Researcher: Which surface of ZapA, the bacterial cell division protein, does this nanobody cover?

The target is: MSTERLQTLSIFGKEFPIRTSEAPDRVEAVAAHVDACMREVAGTLAVKDPVRVAILASLNIAGDMRASREAHDDIEFRLRRLVNRVDRALNPESGLPEA

The starting nanobody is: QVQLVESGGGLVQPGGSLRLSCAASGFTLSLPFNYWVRQAPGKGPEWLSHMSAGSGVTKYTDSVKGRFTISRDNAKNTLYLQMNSLKPDDTAVYYCVAAFFLLIEKAYWGQGTQVTVSS

The predicted pose of the binder on its target:
Amino acid sequence: MSTERLQTLSIFGKEFPIRTSEAPDRVEAVAAHVDACMREVAGTLAVKDPVRVAILASLNIAGDMRASREAHDDIEFRLRRLVNRVDRALNPESGLPEA
Amino acid sequence: QVQLVESGGGLVQPGGSLRLSCAASGFTLSLPFNYWVRQAPGKGPEWLSHMSAGSGVTKYTDSVKGRFTISRDNAKNTLYLQMNSLKPDDTAVYYCVAAFFLLIEKAYWGQGTQVTVSS
Repeated sequence: MSTERLQTLSIFGKEFPIRTSEAPDRVEAVAAHVDACMREVAGTLAVKDPVRVAILASLNIAGDMRASREAHDDIEFRLRRLVNRVDRALNPESGLPEA
Repeated sequence: QVQLVESGGGLVQPGGSLRLSCAASGFTLSLPFNYWVRQAPGKGPEWLSHMSAGSGVTKYTDSVKGRFTISRDNAKNTLYLQMNSLKPDDTAVYYCVAAFFLLIEKAYWGQGTQVTVSS
């Protein structure tokens, strides 16, 4: 049973009413992260246009997210290669194709 | 008002260790990306290591991988570089750098700290 409720987010001095069934504290944490990044971009880079601030903050958040995904994928790739090497050492004739 | 201040440099013998610190003020260090860069005499700058923003993902150039460790203490708003197994080729001025993704032209740089590795 998911119950939608109205929640108002405050991001970069603007209020956004949102109807959602997500946990309120999770929604607030996401909004606070965006707000902090936008405020830091605006303050440290002296950018006044809110659209430019939002674009730069979005690039930084997305860049951080992609760095995290690439690190995760690299660990998985290394583990898969290790498993393939062990399998080849034990059963050379049954080796799987290398990808 | 934005400021990065490096410390911890000095003279050390080959094989020795140093820990560099970079204290940030006027901004939250974990919101942009953080970098360590060095510049040896007569050479161009060399990017050594970086830490992504909130996710804290670390990367290293091959010449320092396994010897240097980047870390960040968000409560102290401070970035660190632990340098082990130092070689004469590591002699350089070391800079702490902060920049939002793709905005390297707008990076904030510290003044640098000298590291000298010599017998």

Modeller: It covers a helical surface. With each chain numbered sequentially, CDR3 lies against a hydrophobic patch including target Val41, Leu45, Leu56 and Leu59. CDR1 meets target Glu40 and Asn60, while CDR2 hydrogen-bonds to target Asp64. All structures and binding outcomes here are computed predictions, not measurements.

Researcher: Call the best design so far the template. What does Phe100→Tyr do in CDR3?

Modeller: Predicted affinity decreases. Phe100 nestles among target Glu40, Val41, Leu45 and Asn60. The variant cannot be placed reliably, but the added hydroxyl may be hard to accommodate there.

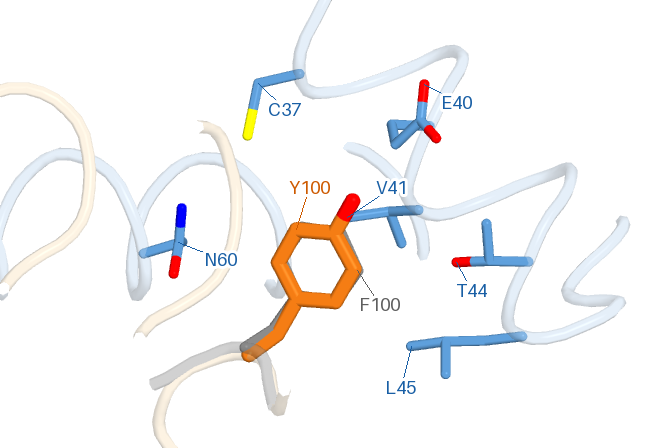
Phe100→Tyr overlaid on the template pose near target Val41, Leu45 and Asn60, with the old side chain gray, the new one orange and target residues blue. Only one of the repeated predictions is pictured each time, with dashes for its possible hydrogen bonds; some don't hold up in repeat predictions, and the text doesn't count them.

Researcher: And Leu103→Val, in the same loop?

Modeller: This variant is expected to be a weaker binder. Leu103 rests against target Leu56, which the shorter valine may not reach, though its placement is uncertain.

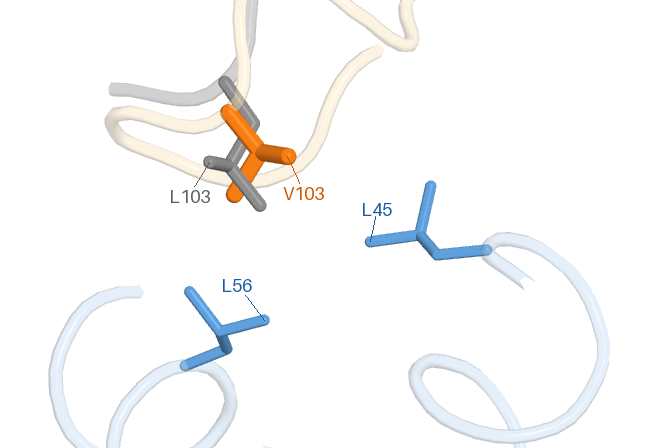
Leu103→Val on the template pose, beside target Leu45 and Leu56.

Researcher: What about Phe27→Trp in CDR1 with Ala53→Glu in CDR2?

Modeller: Predicted affinity decreases, and no dependable pose emerges. Phe27 only grazes target Glu40 and Thr44, whereas Ala53 touches target Asp64 and makes a backbone hydrogen bond to it. Glutamate could repel that aspartate, but either replacement may be responsible.

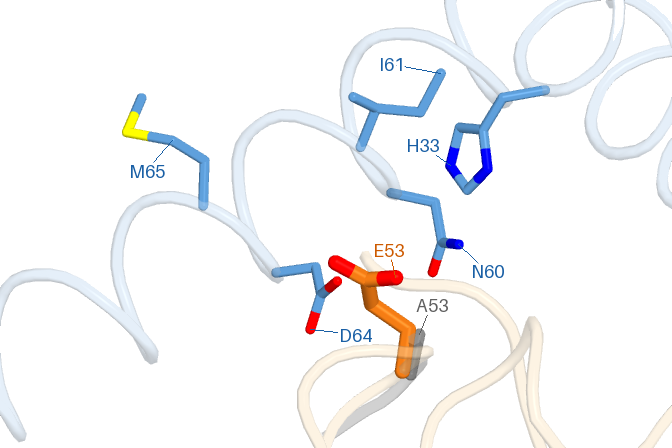
Ala53→Glu on the template pose, near target Asn60 and Asp64.

Researcher: How does Leu31→Phe fare with Phe101→Arg?

Modeller: The pair is expected to make a weaker binder. Leu31 contacts target Ala36 and Glu40, Phe101 covers target Leu59, Asn60 and Gly63, and both backbones hydrogen-bond to Asn60. Extra bulk or charge could disturb this, but the pose is unresolved and the effects cannot be separated.

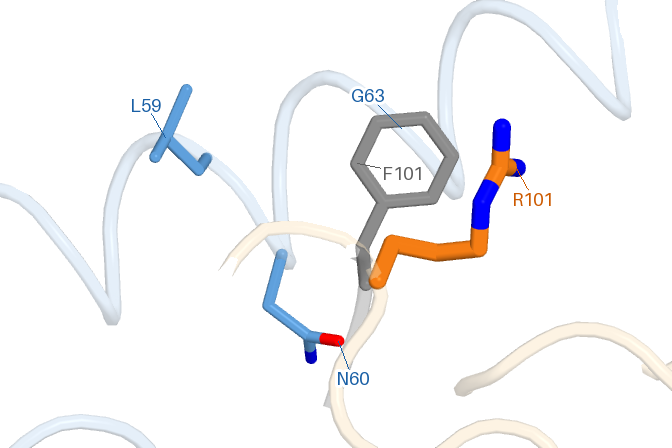
Phe101→Arg on the template pose, by target Leu59, Asn60 and Gly63.

Researcher: And Phe101→Gly alone?

Modeller: Predicted affinity decreases. Glycine removes the ring covering target Leu59, Asn60 and Gly63 and may loosen the loop, although there is no trustworthy pose to show it.

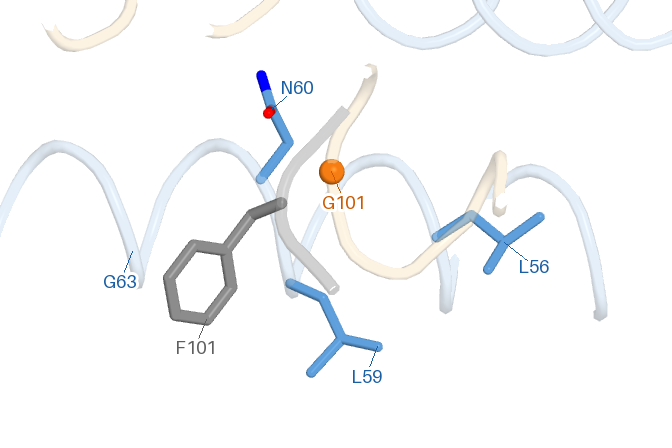
Phe101→Gly on the template pose, near target Leu56, Leu59, Asn60 and Gly63.

Researcher: What happens with Tyr108→Phe in CDR3?

Modeller: Predicted affinity increases, and this becomes the template. Tyr108 touches target Thr44 and hydrogen-bonds to its backbone. Phenylalanine gives up that bond but contacts both Thr44 and Leu45, as the pose shifts and binder Lys106 leaves Leu45. A wholly nonpolar ring may suit this patch better.

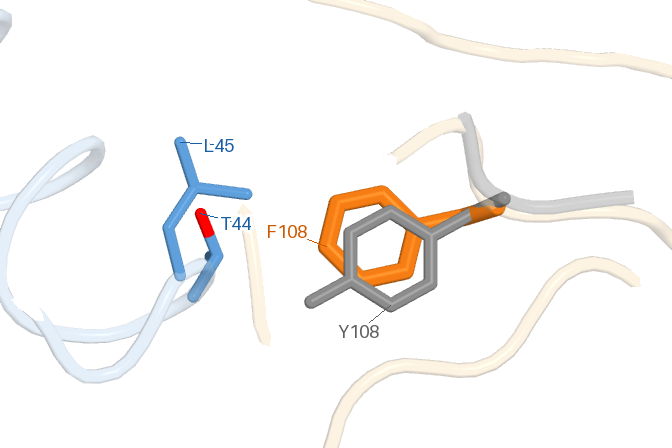
Tyr108→Phe beside target Thr44 and Leu45.

Researcher: What about Gly54→Trp in CDR2?

Modeller: Predicted affinity is essentially unchanged, so the template stays. Tryptophan keeps the backbone hydrogen bond to target Asp64 and adds contact with target His33, without evident benefit.

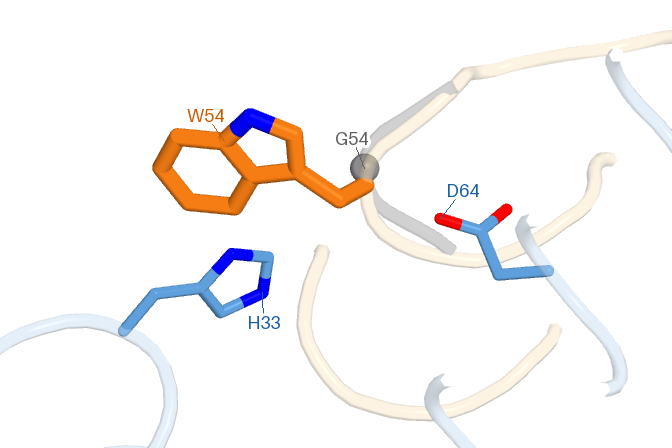
Gly54→Trp with target His33 and Asp64.

Researcher: And Gly54→Trp together with Glu105→Ser in CDR3?

Modeller: This variant is expected to be a stronger binder, and both replacements enter the template. Trp54 again meets target His33 and Asp64. Since it makes little difference alone, Glu105→Ser appears to matter, by itself or in combination. Neither residue at 105 touches the target consistently, so contacts do not explain the gain.

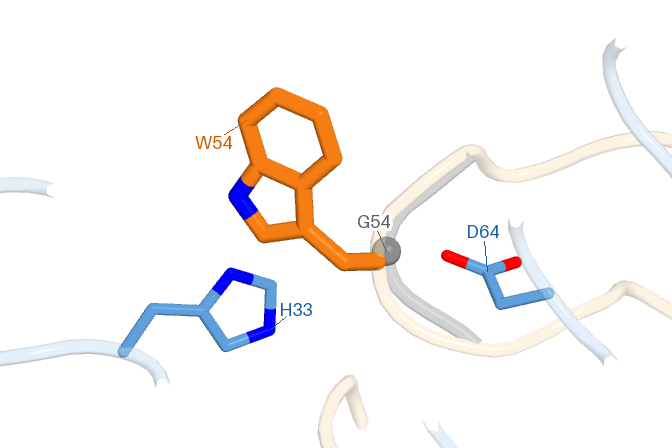
Gly54→Trp in the paired variant, with target His33 and Asp64.

Researcher: What does Phe101→Leu do?

Modeller: Predicted affinity decreases sharply. Leucine retains the backbone hydrogen bond to target Asn60 but loses the packing against Leu59, Asn60 and Gly63. Glycine leaves a helix surface exposed, which a broad, flat ring probably covers better than a branched side chain.

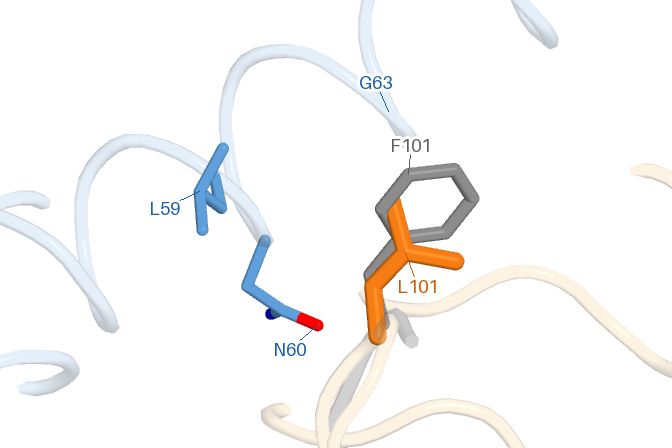
Phe101→Leu near target Leu59, Asn60 and Gly63.

Researcher: How about Ile104→Glu, also in CDR3?

Modeller: A weaker binder is expected. Ile104 has no persistent contact, while glutamate, in a shifted pose, forms a salt bridge with target Arg78 and touches Leu82. Binder Phe33, Tyr35 and Pro45 pick up target Gly63, Leu82 and Val83 respectively, and binder Val57 loses target Ala71. These mostly added contacts leave the decline unexplained.

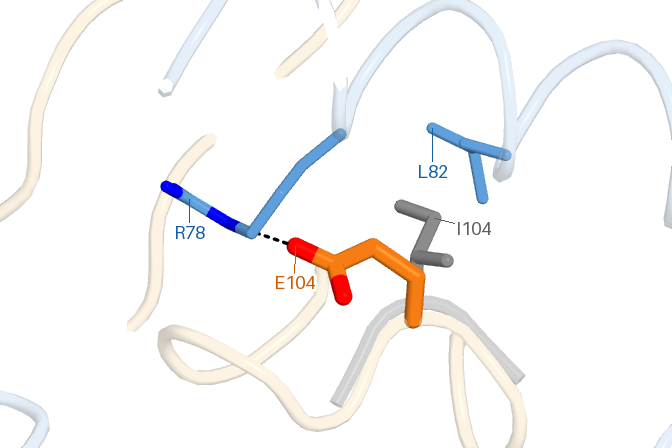
Ile104→Glu near target Arg78 and Leu82, with the template laid onto the new pose.

Researcher: And Val57→Asn in CDR2?

Modeller: Predicted affinity decreases. Valine lies across target Ala67, Ser68 and Ala71. Asparagine keeps only Ser68, although binder Phe33 gains target Gly63. A polar amide is probably a poor partner for the two alanine methyl groups.

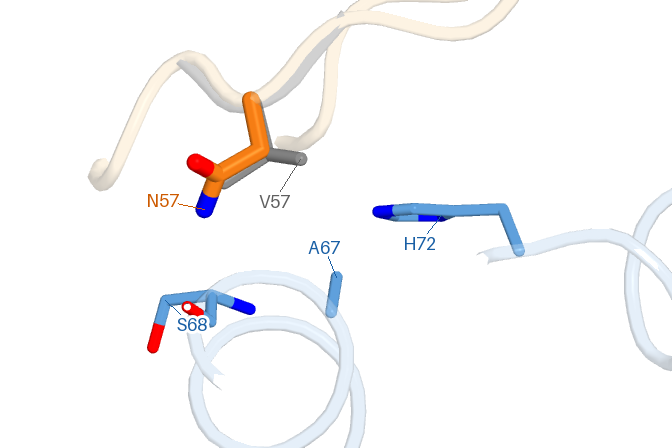
Val57→Asn near target Ala67, Ser68 and His72, with the template laid onto the new pose.

Researcher: What follows from Phe33→Tyr in CDR1 plus Phe100→Ile?

Modeller: That variant is expected to be a much weaker binder, with no convincing pose. In the template, Phe33 leans on target Asp64, and Phe100 occupies the site around target Val41 and Leu45. The added hydroxyl, the lost ring or both could be at fault.

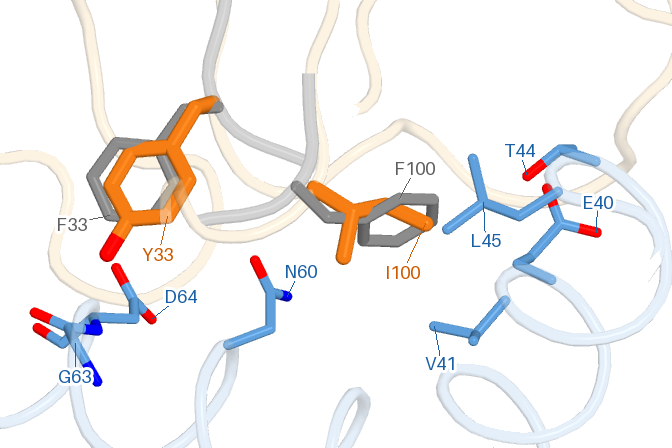
Phe33→Tyr and Phe100→Ile on the template pose, near target Val41, Leu45, Asn60 and Asp64.

Researcher: And Ser55→Arg with Gly56→Ile in CDR2?

Modeller: There is a large decrease in predicted affinity. Ser55 hydrogen-bonds to target Asp64 through both backbone and side chain, while Gly56 just brushes it. Losing the hydroxyl or crowding the turn could upset this arrangement, but the pose is uncertain and neither replacement is isolated.

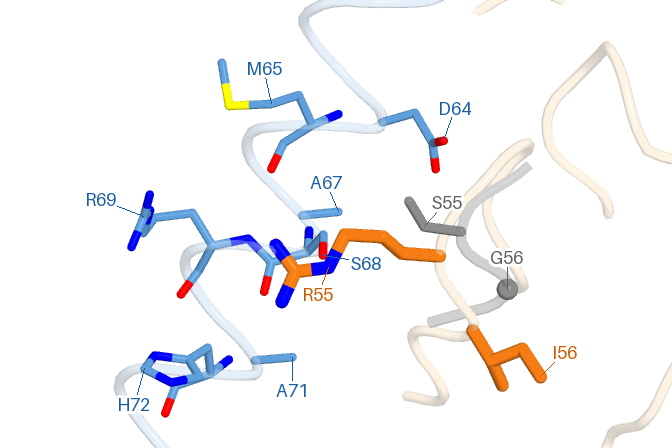
Ser55→Arg and Gly56→Ile on the template pose, near target Asp64, Ala67 and Ser68.

Researcher: What about Ala53→His?

Modeller: Predicted affinity decreases steeply. Ala53 sits directly against target Asp64, bonded through its backbone. The variant has no reliable placement, but limited room would account for this result and fit the earlier glutamate variant too.

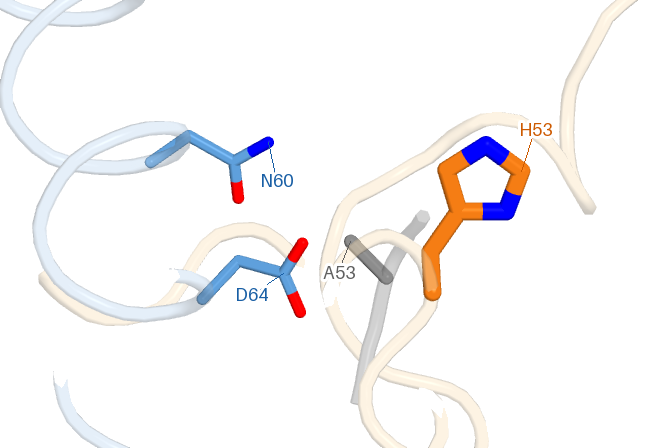
Ala53→His on the template pose, beside target Asn60 and Asp64.

Researcher: How does Trp54→Phe compare?

Modeller: Predicted affinity stays about level, and the template keeps tryptophan. Both residues touch target His33 and make the backbone hydrogen bond to Asp64, so the smaller ring seems sufficient.

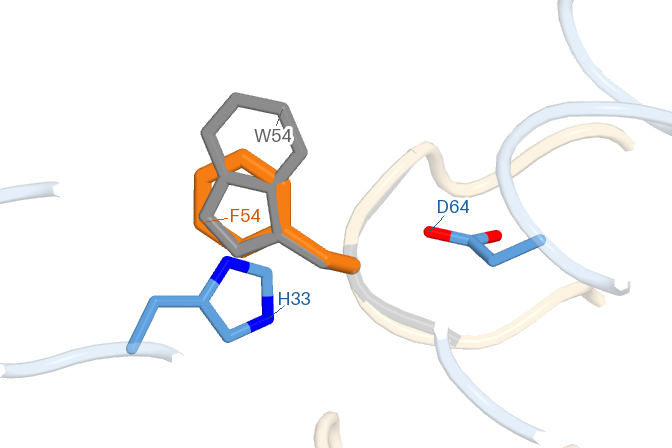
Trp54→Phe with target His33 and Asp64.

Researcher: And Pro32→Trp in CDR1?

Modeller: It is expected to be a stronger binder and becomes the template. Proline scarcely reaches target Asn60. Tryptophan hydrogen-bonds to target Glu40 and lies against Thr44 and Leu45, while binder Val2 loses its Thr44 contact. The indole plausibly suits this mixed surface by offering both an NH donor and a broad nonpolar face.

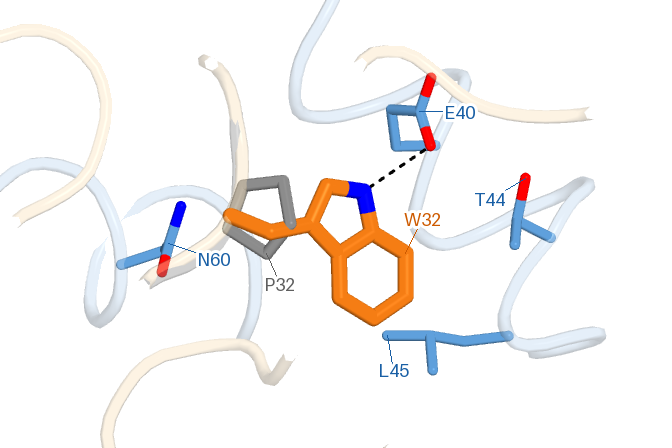
Pro32→Trp among target Glu40, Thr44, Leu45 and Asn60.

Researcher: What does Phe100→Leu do?

Modeller: Predicted affinity decreases. Leucine still contacts target Val41, Leu45 and Asn60 but loses Glu40, while binder Phe108 picks up Leu45, a contact absent from the current template. Phenylalanine apparently fills this site better than leucine or tyrosine.

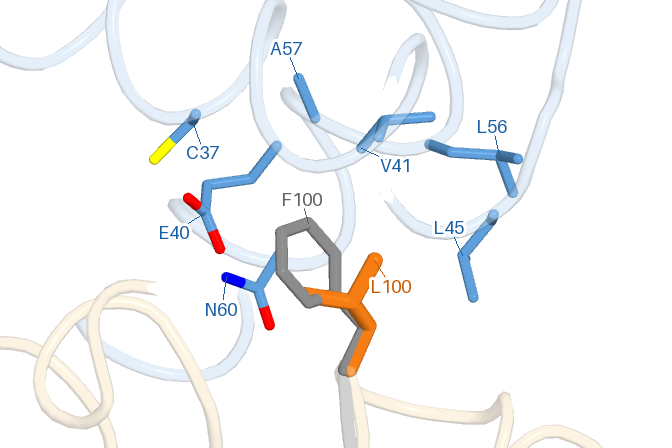
Phe100→Leu among target Glu40, Val41, Leu45 and Asn60.

Researcher: Which design is best overall?

Modeller: The one carrying Pro32→Trp, Gly54→Trp, Glu105→Ser and Tyr108→Phe. It is expected to be a much stronger binder than the starting nanobody, though confidence in its modelled interface is moderate.

Its sequence is: QVQLVESGGGLVQPGGSLRLSCAASGFTLSLWFNYWVRQAPGKGPEWLSHMSAWSGVTKYTDSVKGRFTISRDNAKNTLYLQMNSLKPDDTAVYYCVAAFFLLISKAFWGQGTQVTVSS

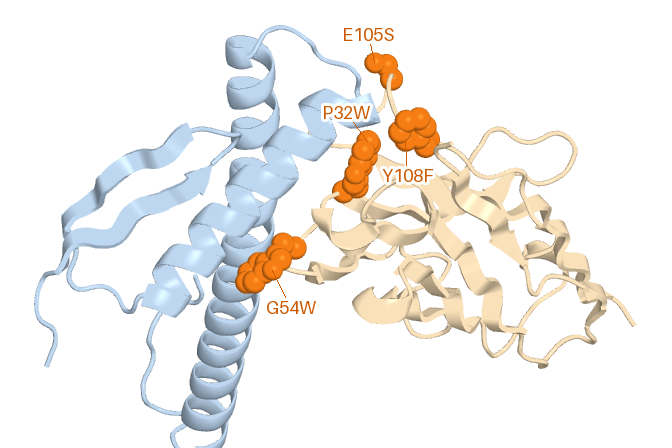
The whole final complex, with the target pale blue, the binder pale orange and side chains that differ from the start as orange spheres.

Researcher: So what does this target want from a binder?

Modeller: The predictions favor aromatic and nonpolar side chains over the hydrophobic patch: phenylalanine at binder positions 100, 101 and 108, leucine at 103, and tryptophan at 32, where it can also hydrogen-bond to target Glu40. The backbones of binder Leu31 and Phe101 hold target Asn60.

Around target Asp64, they favor preserving the hydrogen bonds from binder residues 52 to 55, with small side chains at 53 and probably 55 and 56, and nonpolar valine at 57. Tryptophan or phenylalanine serves at 54, with a predicted gain seen only alongside Ser105.

They disfavor smaller side chains at 100, 101 or 103, a ring hydroxyl at 100 or 108, bulk at 53, asparagine at 57 and glutamate at 104, despite its salt bridge.